Target, Suppressor of fused protein (SUFU): MSTPESATVAFPHNWTADLLKTLPMIAPARQFTYPRQIAGEEDTLARGALLLMVRPPAGGSFLATCALGFTDPSVPSGLFPCPNPDELCAVAGGYAYIIDTLQPERSTHIPLKPVVEVLPVPSHHLLVFTGFHTIYAWGANGQAWHTQRLSWEGIRITGIEGDALHGTGWNMLTDQDVPFTVDLRNGQHQGGGFS

Starting antibody Fv, numbered sequentially along each chain: VH: QVQLVQSGAEVKKPGASVKVSCKASGYTSDSYYIHWVRQAPGQGLEWMGYIDVTNDNIKYNEKFRGKATMTSDTSASTAYMELSSLRSDDTAVYYCARSSVPLDPYYYWGQGTTVTVSS VL: DIVMTQSPSTLSASVGDRVTITCKASQDILDSLAWYQQKPGKAPKLLISDADTLGSGVPSRFSGSGSGTEFTLTISSLQPDDFATYFCQQLKNSPFTFGQGTKLEIK

The predicted pose of the binder on its target:
């Protein structure tokens, strides 16, 4: 079982980034908010944000302000390299943002709310996201696949063998954690707890 | 049959403490969360916190931090909540309830434990 | 804390009526909302998870809808067994607050 710290070499990346506790004293010339603030809509930053100073290999640094989703300690925050070495994954309280560090106005919000686990799968060039019901995979060229519902509530990944991602999903009717497999090449599954 | 069975009703004097138990039975899953919810007489429901039974991680509603202490005994499949320094306004029914993840609804509820604090 | 406000507080209705109960959140909670039914002297029972998903064994006359800050529980044809108090609960952020309850009474 890999540790979270071993994931630092999972994918090579061309950027560096630092988490900030407070805004820089001198405001950076380049700043981006995720999601983009729209006047007249809910202030997504009201719950707080994950602040990142991002340094692409060329061009200028920028401040990324990533709105927090959830505050529960079971929901992760962190930074992850992506299969594309110019992309950064920022997870802010279970909201996962894929940021193009060369064109930071381009971003993708991973459609799991919350993301509860992020698993690099270098053998298949995937960054894999687990929610409460489904699994989502991000490749070098964008979304690779998104599974059907695997669980009434809660997913546990148990391992990878060849092209198979193994896990369990909870079946509410039987109160059993039911095994599933997901084909890493296409996201098709067998088994699981949702029926 | 999946059940949460709580300890019986308690009558206490102000200043005492009480420990309510919540025993899980009929379960095949060993990974779940026990939440505690109180309901004062004639009032609504109030979430007090949860404990992860696999690792004893706890999240308290800050209103009850210091009043309530949550523990679990995995070998007995039992969670506990102790209330200290009881006052008359601690009189309520205390429920335990179960979820599979901490941000889930409660699929199973105990029958409730009435705690009455009277002088 | 996220404040959950139910309306109405009390609702009188007859068997066969269609009734709706609303729940408003003080913040966006996505679809992280549950509905519970509670009868006197009994524990709450889960009716709806994720704003719109029926719980196990819950009759199809119950339905939930909504996202963001406004949510509705609907009973399409009221039965005698449905007279109870109904609570919503947000599950987005701790503390996981409940609405104050809606008492559904027989007319």
């Amino acid at each position: 079982m890999s540790t979270p710290e071993s994931a630092t070499v999972a994918f090579p990346h061309n950027w560096t980034a630092d988490l900030l506790k407070t805004l820089p004293m001198i405001a950076p010339a380049r700043q981006f908010t995720y999601p983009r603030q729209i006047a007249g809509e809910e202030d997504t930053l009201a719950r707080g944000a994950l602040l990142l100073m991002v340094r692409p290999p060329a061009g200028g640094s920028f401040l990324a302000t990533c709105a927090l989703g959830f505050t529960d300690p079971s929901v992760p925050s962190g930074l992850f390299p992506c299969p594309n070495p110019d992309e950064l994954c920022a997870v802010a309280g279970g909201y996962a943002y894929i940021i193009d560090t060369l064109q930071p106005e381009r971003s993708t919000h991973i459609p799991l709310k919350p993301v509860v686990e992020v698993l690099p799968v270098p053998s298949h060039h995937l960054l894999v996201f687990t929610g409460f019901h489904t699994i989502y995979a991000w490749g070098a060229n964008g979304q690779a696949w998104h599974t059907q519902r695997l669980s009434w509530e809660g997913i546990r990944i148990t391992g990878i063998e060849g092209d198979a991602l193994h896990g369990t999903g909870w079946n509410m009717l039987t109160d059993q954690d039911v095994p599933f497999t997901v084909d890493l090449r296409n996201g098709q599954h067998q088994g699981g707890g949702f029926s | 049959q999946v059940q949460l069975v709580q300890s019986g009703a308690e009558v206490k004097k102000p200043g005492a403490s009480v420990k309510v138990s919540c025993k899980a039975s009929g379960y095949t899953s060993d990974s779940y969360y026990i939440h505690w919810v109180r309901q004062a007489p004639g009032q609504g429901l109030e979430w007090m916190g949860y404990i992860d039974v696999t690792n004893d991680n706890i999240k308290y509603n800050e209103k009850f931090r210091g009043k309530a202490t949550m523990t679990s005994d995995t070998s007995a499949s039992t969670a506990y909540m102790e209330l200290s320094s009881l006052r008359s306004d601690d009189t309520a029914v205390y429920y335990c309830a179960r979820s599979s993840v901490p941000l889930d609804p409660y699929y199973y509820w105990g029958q409730g434990t009435t705690v009455t604090v009277s002088s | 804390d996220i404040v959950m406000t139910q309306s109405p507080s009390t609702l009188s209705a007859s068997v066969g009526d269609r009734v709706t109960i609303t729940c408003k959140a003080s913040q966006d909670i996505l679809d992280s909302l549950a509905w519970y039914q509670q009868k006197p002297g009994k524990a709450p029972k889960l009716l709806i998870s994720d704003a719109d998903t029926l719980g196990s064994g819950v009759p199809s006359r119950f339905s939930g809808s909504g996202s963001g800050t406004e949510f509705t529980l609907t009973i399409s044809s009221l039965q005698p067994d449905d007279f109870a108090t109904y609570f919503c609960q947000q599950l987005k952020n701790s503390p996981f607050t409940f609405g104050q309850g809606t008492k559904l009474e027989i007319k």

All structures here are predicted, and all changes in binding are computed from them rather than measured.

## Trial 1: VL N93Q

VL N93Q, in CDR-L3, is predicted to be deleterious relative to the starting design, which serves as the first parent. VL Asn93 lies against SUFU Phe70 and Thr71 and hydrogen bonds to both the side chain and the backbone of Thr71. Glutamine keeps only a faint contact with that threonine. The two side chains end in the same amide, so the extra methylene probably carries it out of position for these bonds. The parent is unchanged.

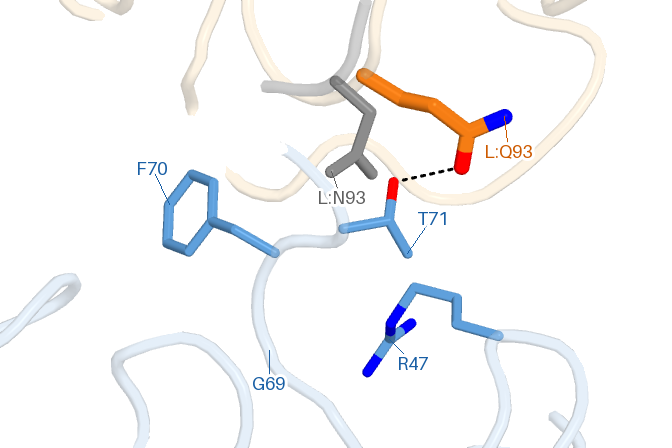
VL N93Q beside SUFU Phe70 and Thr71, with the old side chain in gray, the new one in orange and target residues in blue. These views use one predicted model apiece and draw its polar contacts as dashes; a bond that most other predictions lack is treated as absent in the text.

## Trial 2: VL D50K

The predicted effect of VL D50K, in CDR-L2, is strongly negative. VL Asp50 sits near SUFU Glu153, so reversing its charge might be expected to relieve a repulsion, yet the variant cannot be placed reliably on the target. The contacts do not explain this. SUFU Arg149 is also in the vicinity and might oppose a lysine, but that is conjecture. Aspartate stays.

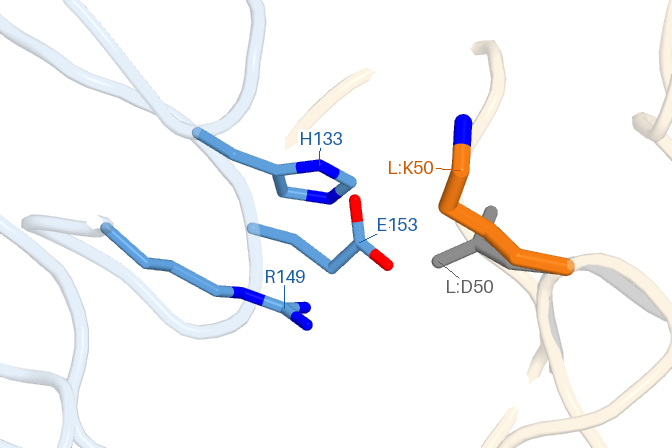
VL D50K overlaid on the parent's pose, near SUFU His133, Arg149 and Glu153.

## Trial 3: VH Y107K

VH Y107K, in CDR-H3, is computed to be highly unfavorable. In the parent, VH Tyr107 hydrogen bonds to SUFU Glu153 and rests against Glu153, Trp170 and Met172. The lysine variant yields no dependable binding geometry. Although lysine could in principle pair with the glutamate, a thin, flexible chain is probably a poor substitute for a ring that spans acidic and hydrophobic neighbors. The parent keeps its tyrosine.

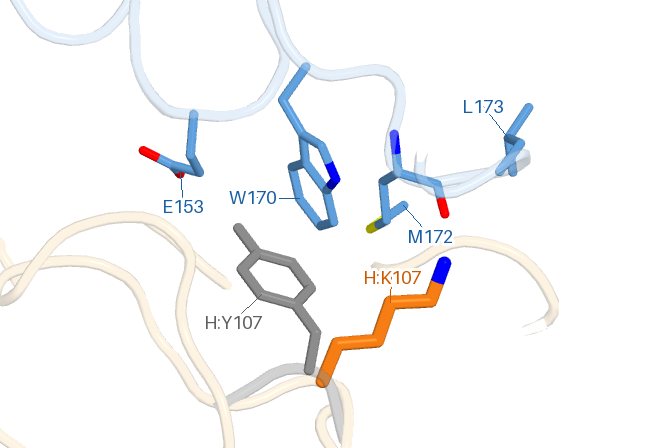
VH Y107K overlaid on the parent's pose, with SUFU Glu153, Trp170, Met172 and Leu173.

## Trial 4: VH S100K

With VH S100K, also in CDR-H3, the modelled interaction gets stronger. VH Ser100 contacts SUFU Trp170. Lysine preserves that contact, extends along Glu153 and forms a salt bridge with Asp177. Its shape appears to suit the site, offering a hydrocarbon stem to the tryptophan and a positive tip to the acidic surroundings.

Hydrogen bonds from VH Tyr107 to SUFU Glu153 and from VH Tyr108 to the SUFU Met172 backbone are lost, but the gain seems to outweigh them. This variant becomes the parent.

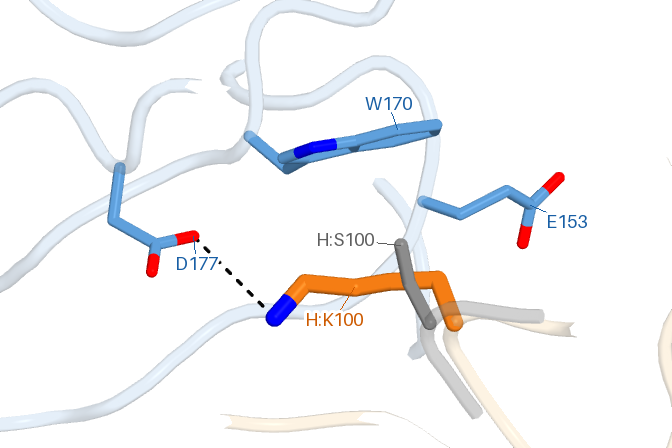
VH S100K among SUFU Glu153, Trp170 and Asp177.

## Trial 5: VL L30D

VL L30D, in CDR-L1, is predicted to be beneficial. The parent's leucine simply leans on SUFU Tyr95, whereas aspartate hydrogen bonds to Tyr95 and makes a salt bridge with Lys113. A carboxylate plausibly makes better use of a patch that presents a hydroxyl and an amine.

Nearby, VL Asp28 gains a salt bridge with SUFU Arg47, and VL Lys92 gains a contact with Arg47 and a hydrogen bond to Tyr95. The mutation is carried forward alongside VH S100K.

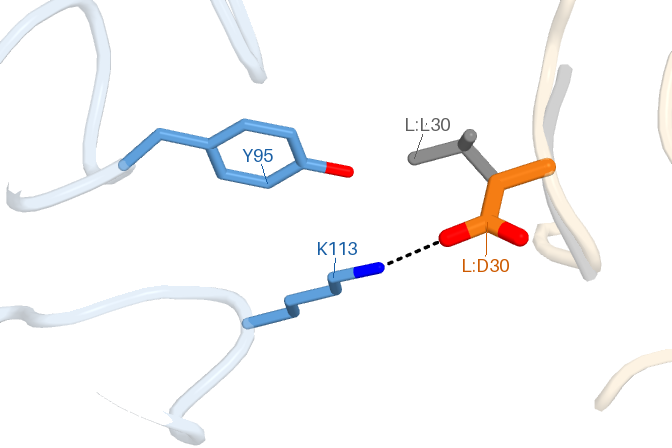
VL L30D next to SUFU Tyr95 and Lys113.

## Trial 6: VH K100F/VL K92F

VH K100F/VL K92F is far inferior to the parent by the score. VH Phe100 touches SUFU Glu153, Gly154 and Trp170 but cannot maintain the salt bridge to Asp177. In CDR-L3, VL Phe92 retains contact with SUFU Arg47, Gly69 and Phe70 and removes a positive charge near the arginine, but gives up the hydrogen bond to Tyr95.

Each ring thus preserves packing while losing a polar interaction, a likely cost even though VH Tyr107 regains its hydrogen bond to SUFU Glu153. The penalty cannot be divided between the mutations, and neither is kept.

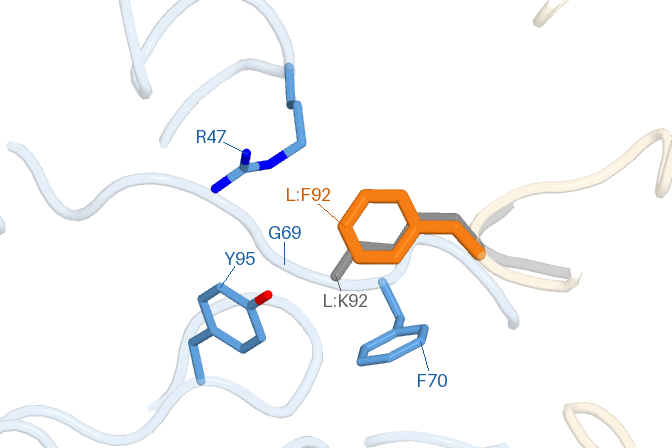
VL K92F with SUFU Arg47, Gly69, Phe70 and Tyr95.

## Trial 7: VH K100G/L103T

The CDR-H3 pair VH K100G/L103T is predicted to be severely deleterious. No trustworthy complex emerges, so only the parent's contacts can guide an explanation. Glycine removes the side chain that pairs with SUFU Asp177. Threonine is shorter and more polar than VH Leu103, which nestles against SUFU Phe70, Asp72 and Phe132. Either loss, or both, could be responsible. The parent stands.

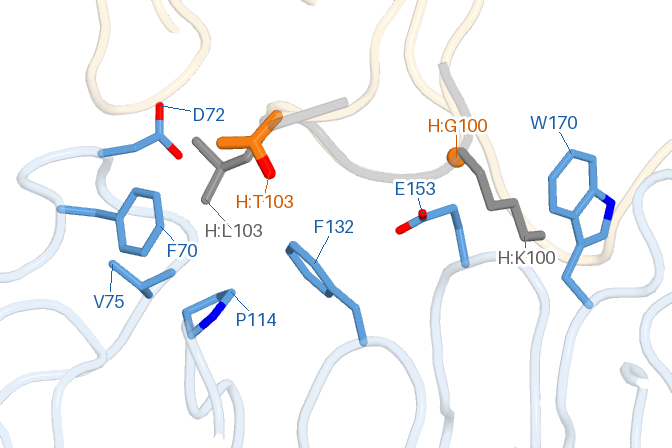
VH K100G/L103T overlaid on the parent's pose, with SUFU residues including Phe70, Asp72, Phe132, Glu153 and Trp170.

## Trial 8: VH K100W

With VH K100W alone, the modelled interaction gets much weaker. The variant's placement on SUFU is uncertain, leaving no new contacts to read. Tryptophan cannot replace the salt bridge to SUFU Asp177, and its rigid bulk may fit poorly beside Glu153 and Trp170. Together with the serine comparison, this suggests that VH position 100 benefits from lysine's charge and flexible reach more than from size. Lysine is retained.

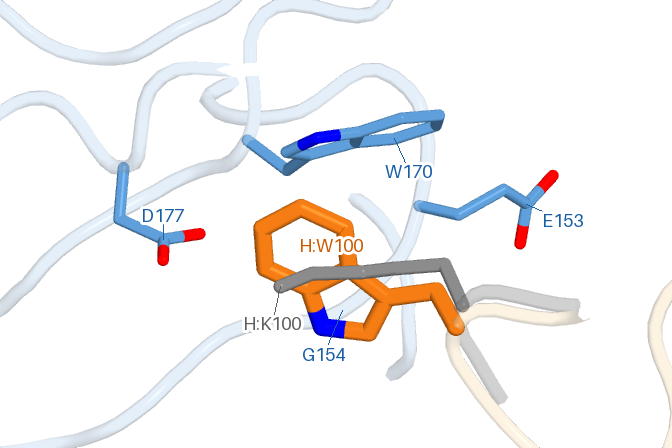
VH K100W overlaid on the parent's pose, near SUFU Glu153, Gly154, Trp170 and Asp177.

## Trial 9: VH S29H/VL S94R

VH S29H/VL S94R is computed to be unfavorable. In CDR-H1, VH Ser29 makes a backbone-to-backbone hydrogen bond with SUFU Asp175 and also bonds to Asp177. Histidine holds on to Asp177 but loses Asp175. In CDR-L3, VL Ser94 only grazes SUFU Thr71 and Asp72, while arginine forms a salt bridge with Asp72.

Elsewhere, VH Tyr107 regains contacts with SUFU Glu153 and Trp170, and VL Asp28 loses its salt bridge to Arg47. The lost backbone pairing may matter more than the gains, though neither mutation is tested alone. Both are dropped.

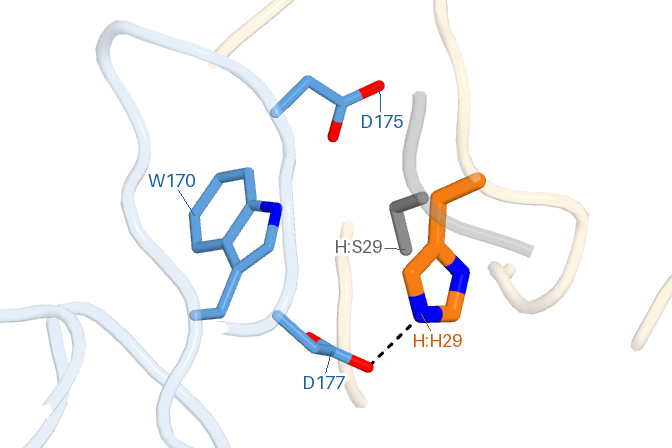
VH S29H beside SUFU Trp170, Asp175 and Asp177.

## Trial 10: VH K59Y/VL D28E

VH K59Y/VL D28E is predicted to be neutral. In CDR-H2, tyrosine rests on SUFU Pro73 just as lysine does. In CDR-L1, VL Glu28 keeps the salt bridge to SUFU Arg47, adds a hydrogen bond to it through its own backbone, and touches Glu42. Both replacements largely repeat the roles of the old residues, which fits the lack of a clear change. The parent remains as it is.

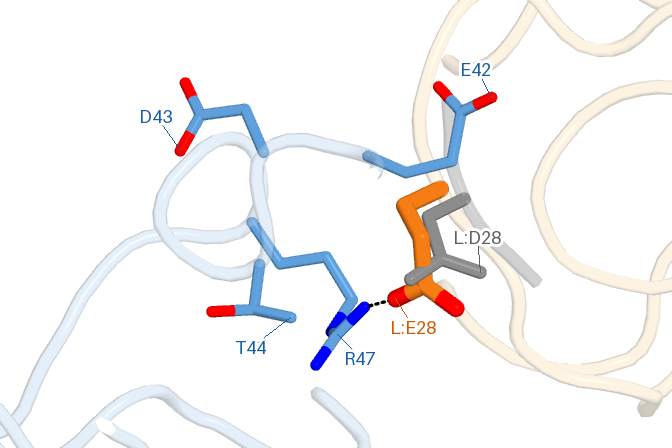
VL D28E with SUFU Glu42, Asp43, Thr44 and Arg47.

## Trial 11: VH D30T/VL K92Y

For VH D30T/VL K92Y, the predicted effect is negative. Each mutation removes a close pairing of like charges: VH Asp30 in CDR-H1 with SUFU Asp177, and VL Lys92 with SUFU Arg47. However, the threonine hardly reaches Asp177. The tyrosine hydrogen bonds to Arg47 and stays against Phe70, but lacks the lysine's contact with Gly69 and bond to Tyr95. Relief of repulsion apparently does not cover what the pair gives up, and it is not adopted.

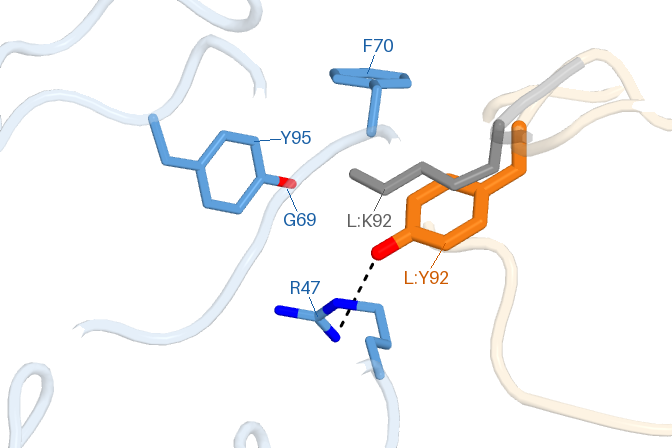
VL K92Y among SUFU Arg47, Gly69, Phe70 and Tyr95.

## Trial 12: VL S32W

VL S32W, in CDR-L1, is about level with the parent by the score. Serine only brushes SUFU Phe70, whereas tryptophan spreads across Phe70, Pro114 and Phe132. Meanwhile VH Leu103 loses contact with SUFU Asp72, VH Tyr107 loses Met172, and VL Asp28 loses its salt bridge to Arg47. The added hydrophobic packing may be cancelled by these shifts elsewhere. Serine stays.

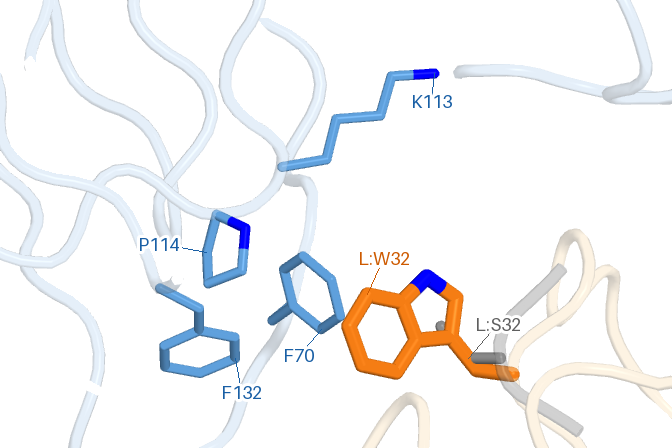
VL S32W with SUFU Phe70, Lys113, Pro114 and Phe132.

## Trial 13: VH I58T/VL G55I

VH I58T/VL G55I is computed to be favorable. VH position 58, in CDR-H2, has no persistent target contact with either side chain. VL Gly55, in CDR-L2, has none either, but isoleucine reaches SUFU Met172, a natural partner for a branched hydrocarbon.

VH Tyr107 also recovers its hydrogen bond to SUFU Glu153 and its packing against Glu153 and Trp170, while some contacts lapse, including the salt bridge from VL Asp28 to SUFU Arg47. The methionine contact is a plausible contributor, but an indirect effect of VH Thr58 cannot be excluded. Both mutations enter the parent.

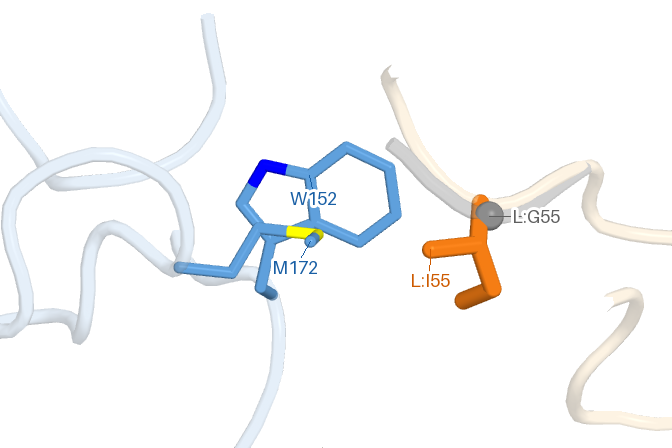
VL G55I near SUFU Trp152 and Met172, with the previous binder overlaid on the new pose.

## Trial 14: VL K92Y

On its own, VL K92Y is inferior to the parent by the score. Tyrosine looks well accommodated, hydrogen bonding to SUFU Arg47 and Tyr95 and lying against both as well as Phe70. However, the lysine's contact with Gly69 disappears, VL Asp30 loses its hydrogen bond to SUFU Tyr95, and VL Ser56 parts from Met172.

The ring may disturb the arrangement around Tyr95, although the contacts give no decisive explanation. The result agrees with both double mutants that place an aromatic residue here. VL Lys92 is kept.

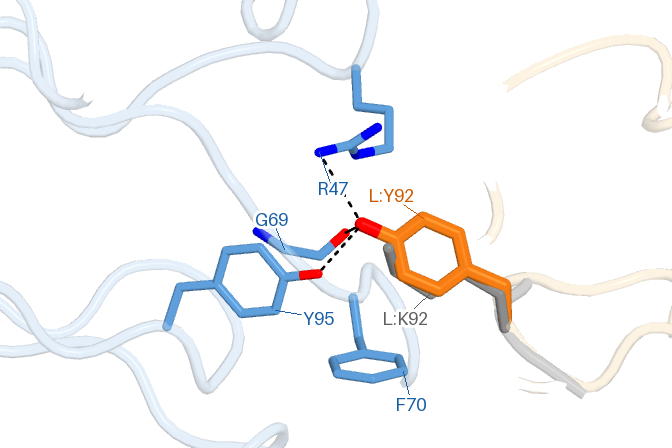
VL K92Y beside SUFU Arg47, Gly69, Phe70 and Tyr95.

## Trial 15: VH D104G/VL S56L

With VH D104G/VL S56L, the modelled interaction gets stronger. VH Asp104, in CDR-H3, presses a negative charge against SUFU Glu153, and glycine removes that charge along with most of the contact. In CDR-L2, VL Leu56 keeps the serine's contacts with SUFU Met172 and Leu173 and extends to Trp152.

In addition, VH Val101 now touches SUFU Glu153, and VH Tyr107 hydrogen bonds to the Trp152 backbone. Reduced repulsion and broader hydrophobic contact may both help, in unknown proportions. Both mutations are kept.

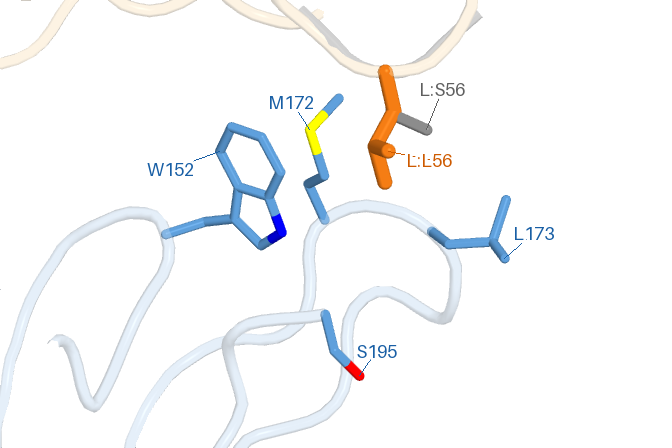
VL S56L with SUFU Trp152, Met172, Leu173 and Ser195.

## Final design and what SUFU favors

The best design carries VH I58T/S100K/D104G and VL L30D/G55I/S56L. It is far superior to the start by the score, and its interface is predicted with confidence.

Final sequence: VH: QVQLVQSGAEVKKPGASVKVSCKASGYTSDSYYIHWVRQAPGQGLEWMGYIDVTNDNTKYNEKFRGKATMTSDTSASTAYMELSSLRSDDTAVYYCARSKVPLGPYYYWGQGTTVTVSS VL: DIVMTQSPSTLSASVGDRVTITCKASQDIDDSLAWYQQKPGKAPKLLISDADTLILGVPSRFSGSGSGTEFTLTISSLQPDDFATYFCQQLKNSPFTFGQGTKLEIK

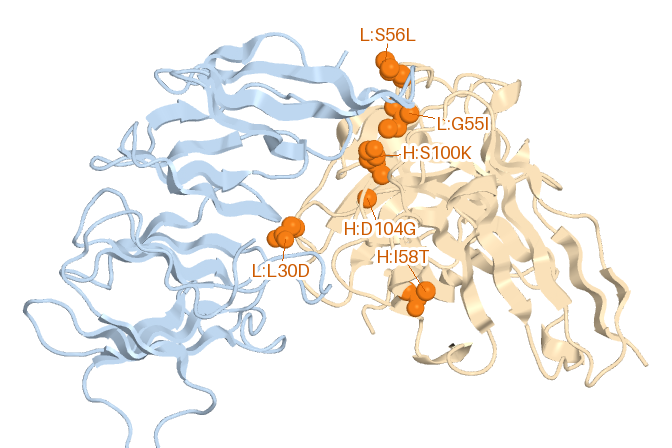
The whole final complex, with SUFU in pale blue, the Fv in pale orange and side chains that differ from the start as orange spheres.

The predictions favor positive charge facing SUFU Asp175 and Asp177, supplied by VH Arg98 and Lys100 respectively, with the backbone of VH Thr28 and Ser29 also bonding to Asp175. Aromatic VH Tyr107 and Tyr108 cover SUFU Trp170 and hydrogen bond to the neighboring loops. Aliphatic side chains suit the hydrophobic patches: VH Val101 and Leu103 around SUFU Phe132 and Phe70, and VL Ile55 and Leu56 around Met172. Support for those two VL residues, and for glycine at VH 104, comes only from paired mutations.

The remaining VL contacts favor precisely placed polar groups: VL Asp30 against SUFU Tyr95 and Lys113, VL Lys92 against Gly69 and Tyr95, and the short amide of VL Asn93 against Thr71.

The predictions argue against aromatic rings at VH 100 or VL 92, a longer amide at VL 93, and lysine at VH 107 or VL 50. A nearby like charge is not enough reason to replace a residue, since VL Asp50 and Lys92 each have one and still outrank the replacements tried. New contacts are best weighed against those they displace elsewhere in the interface.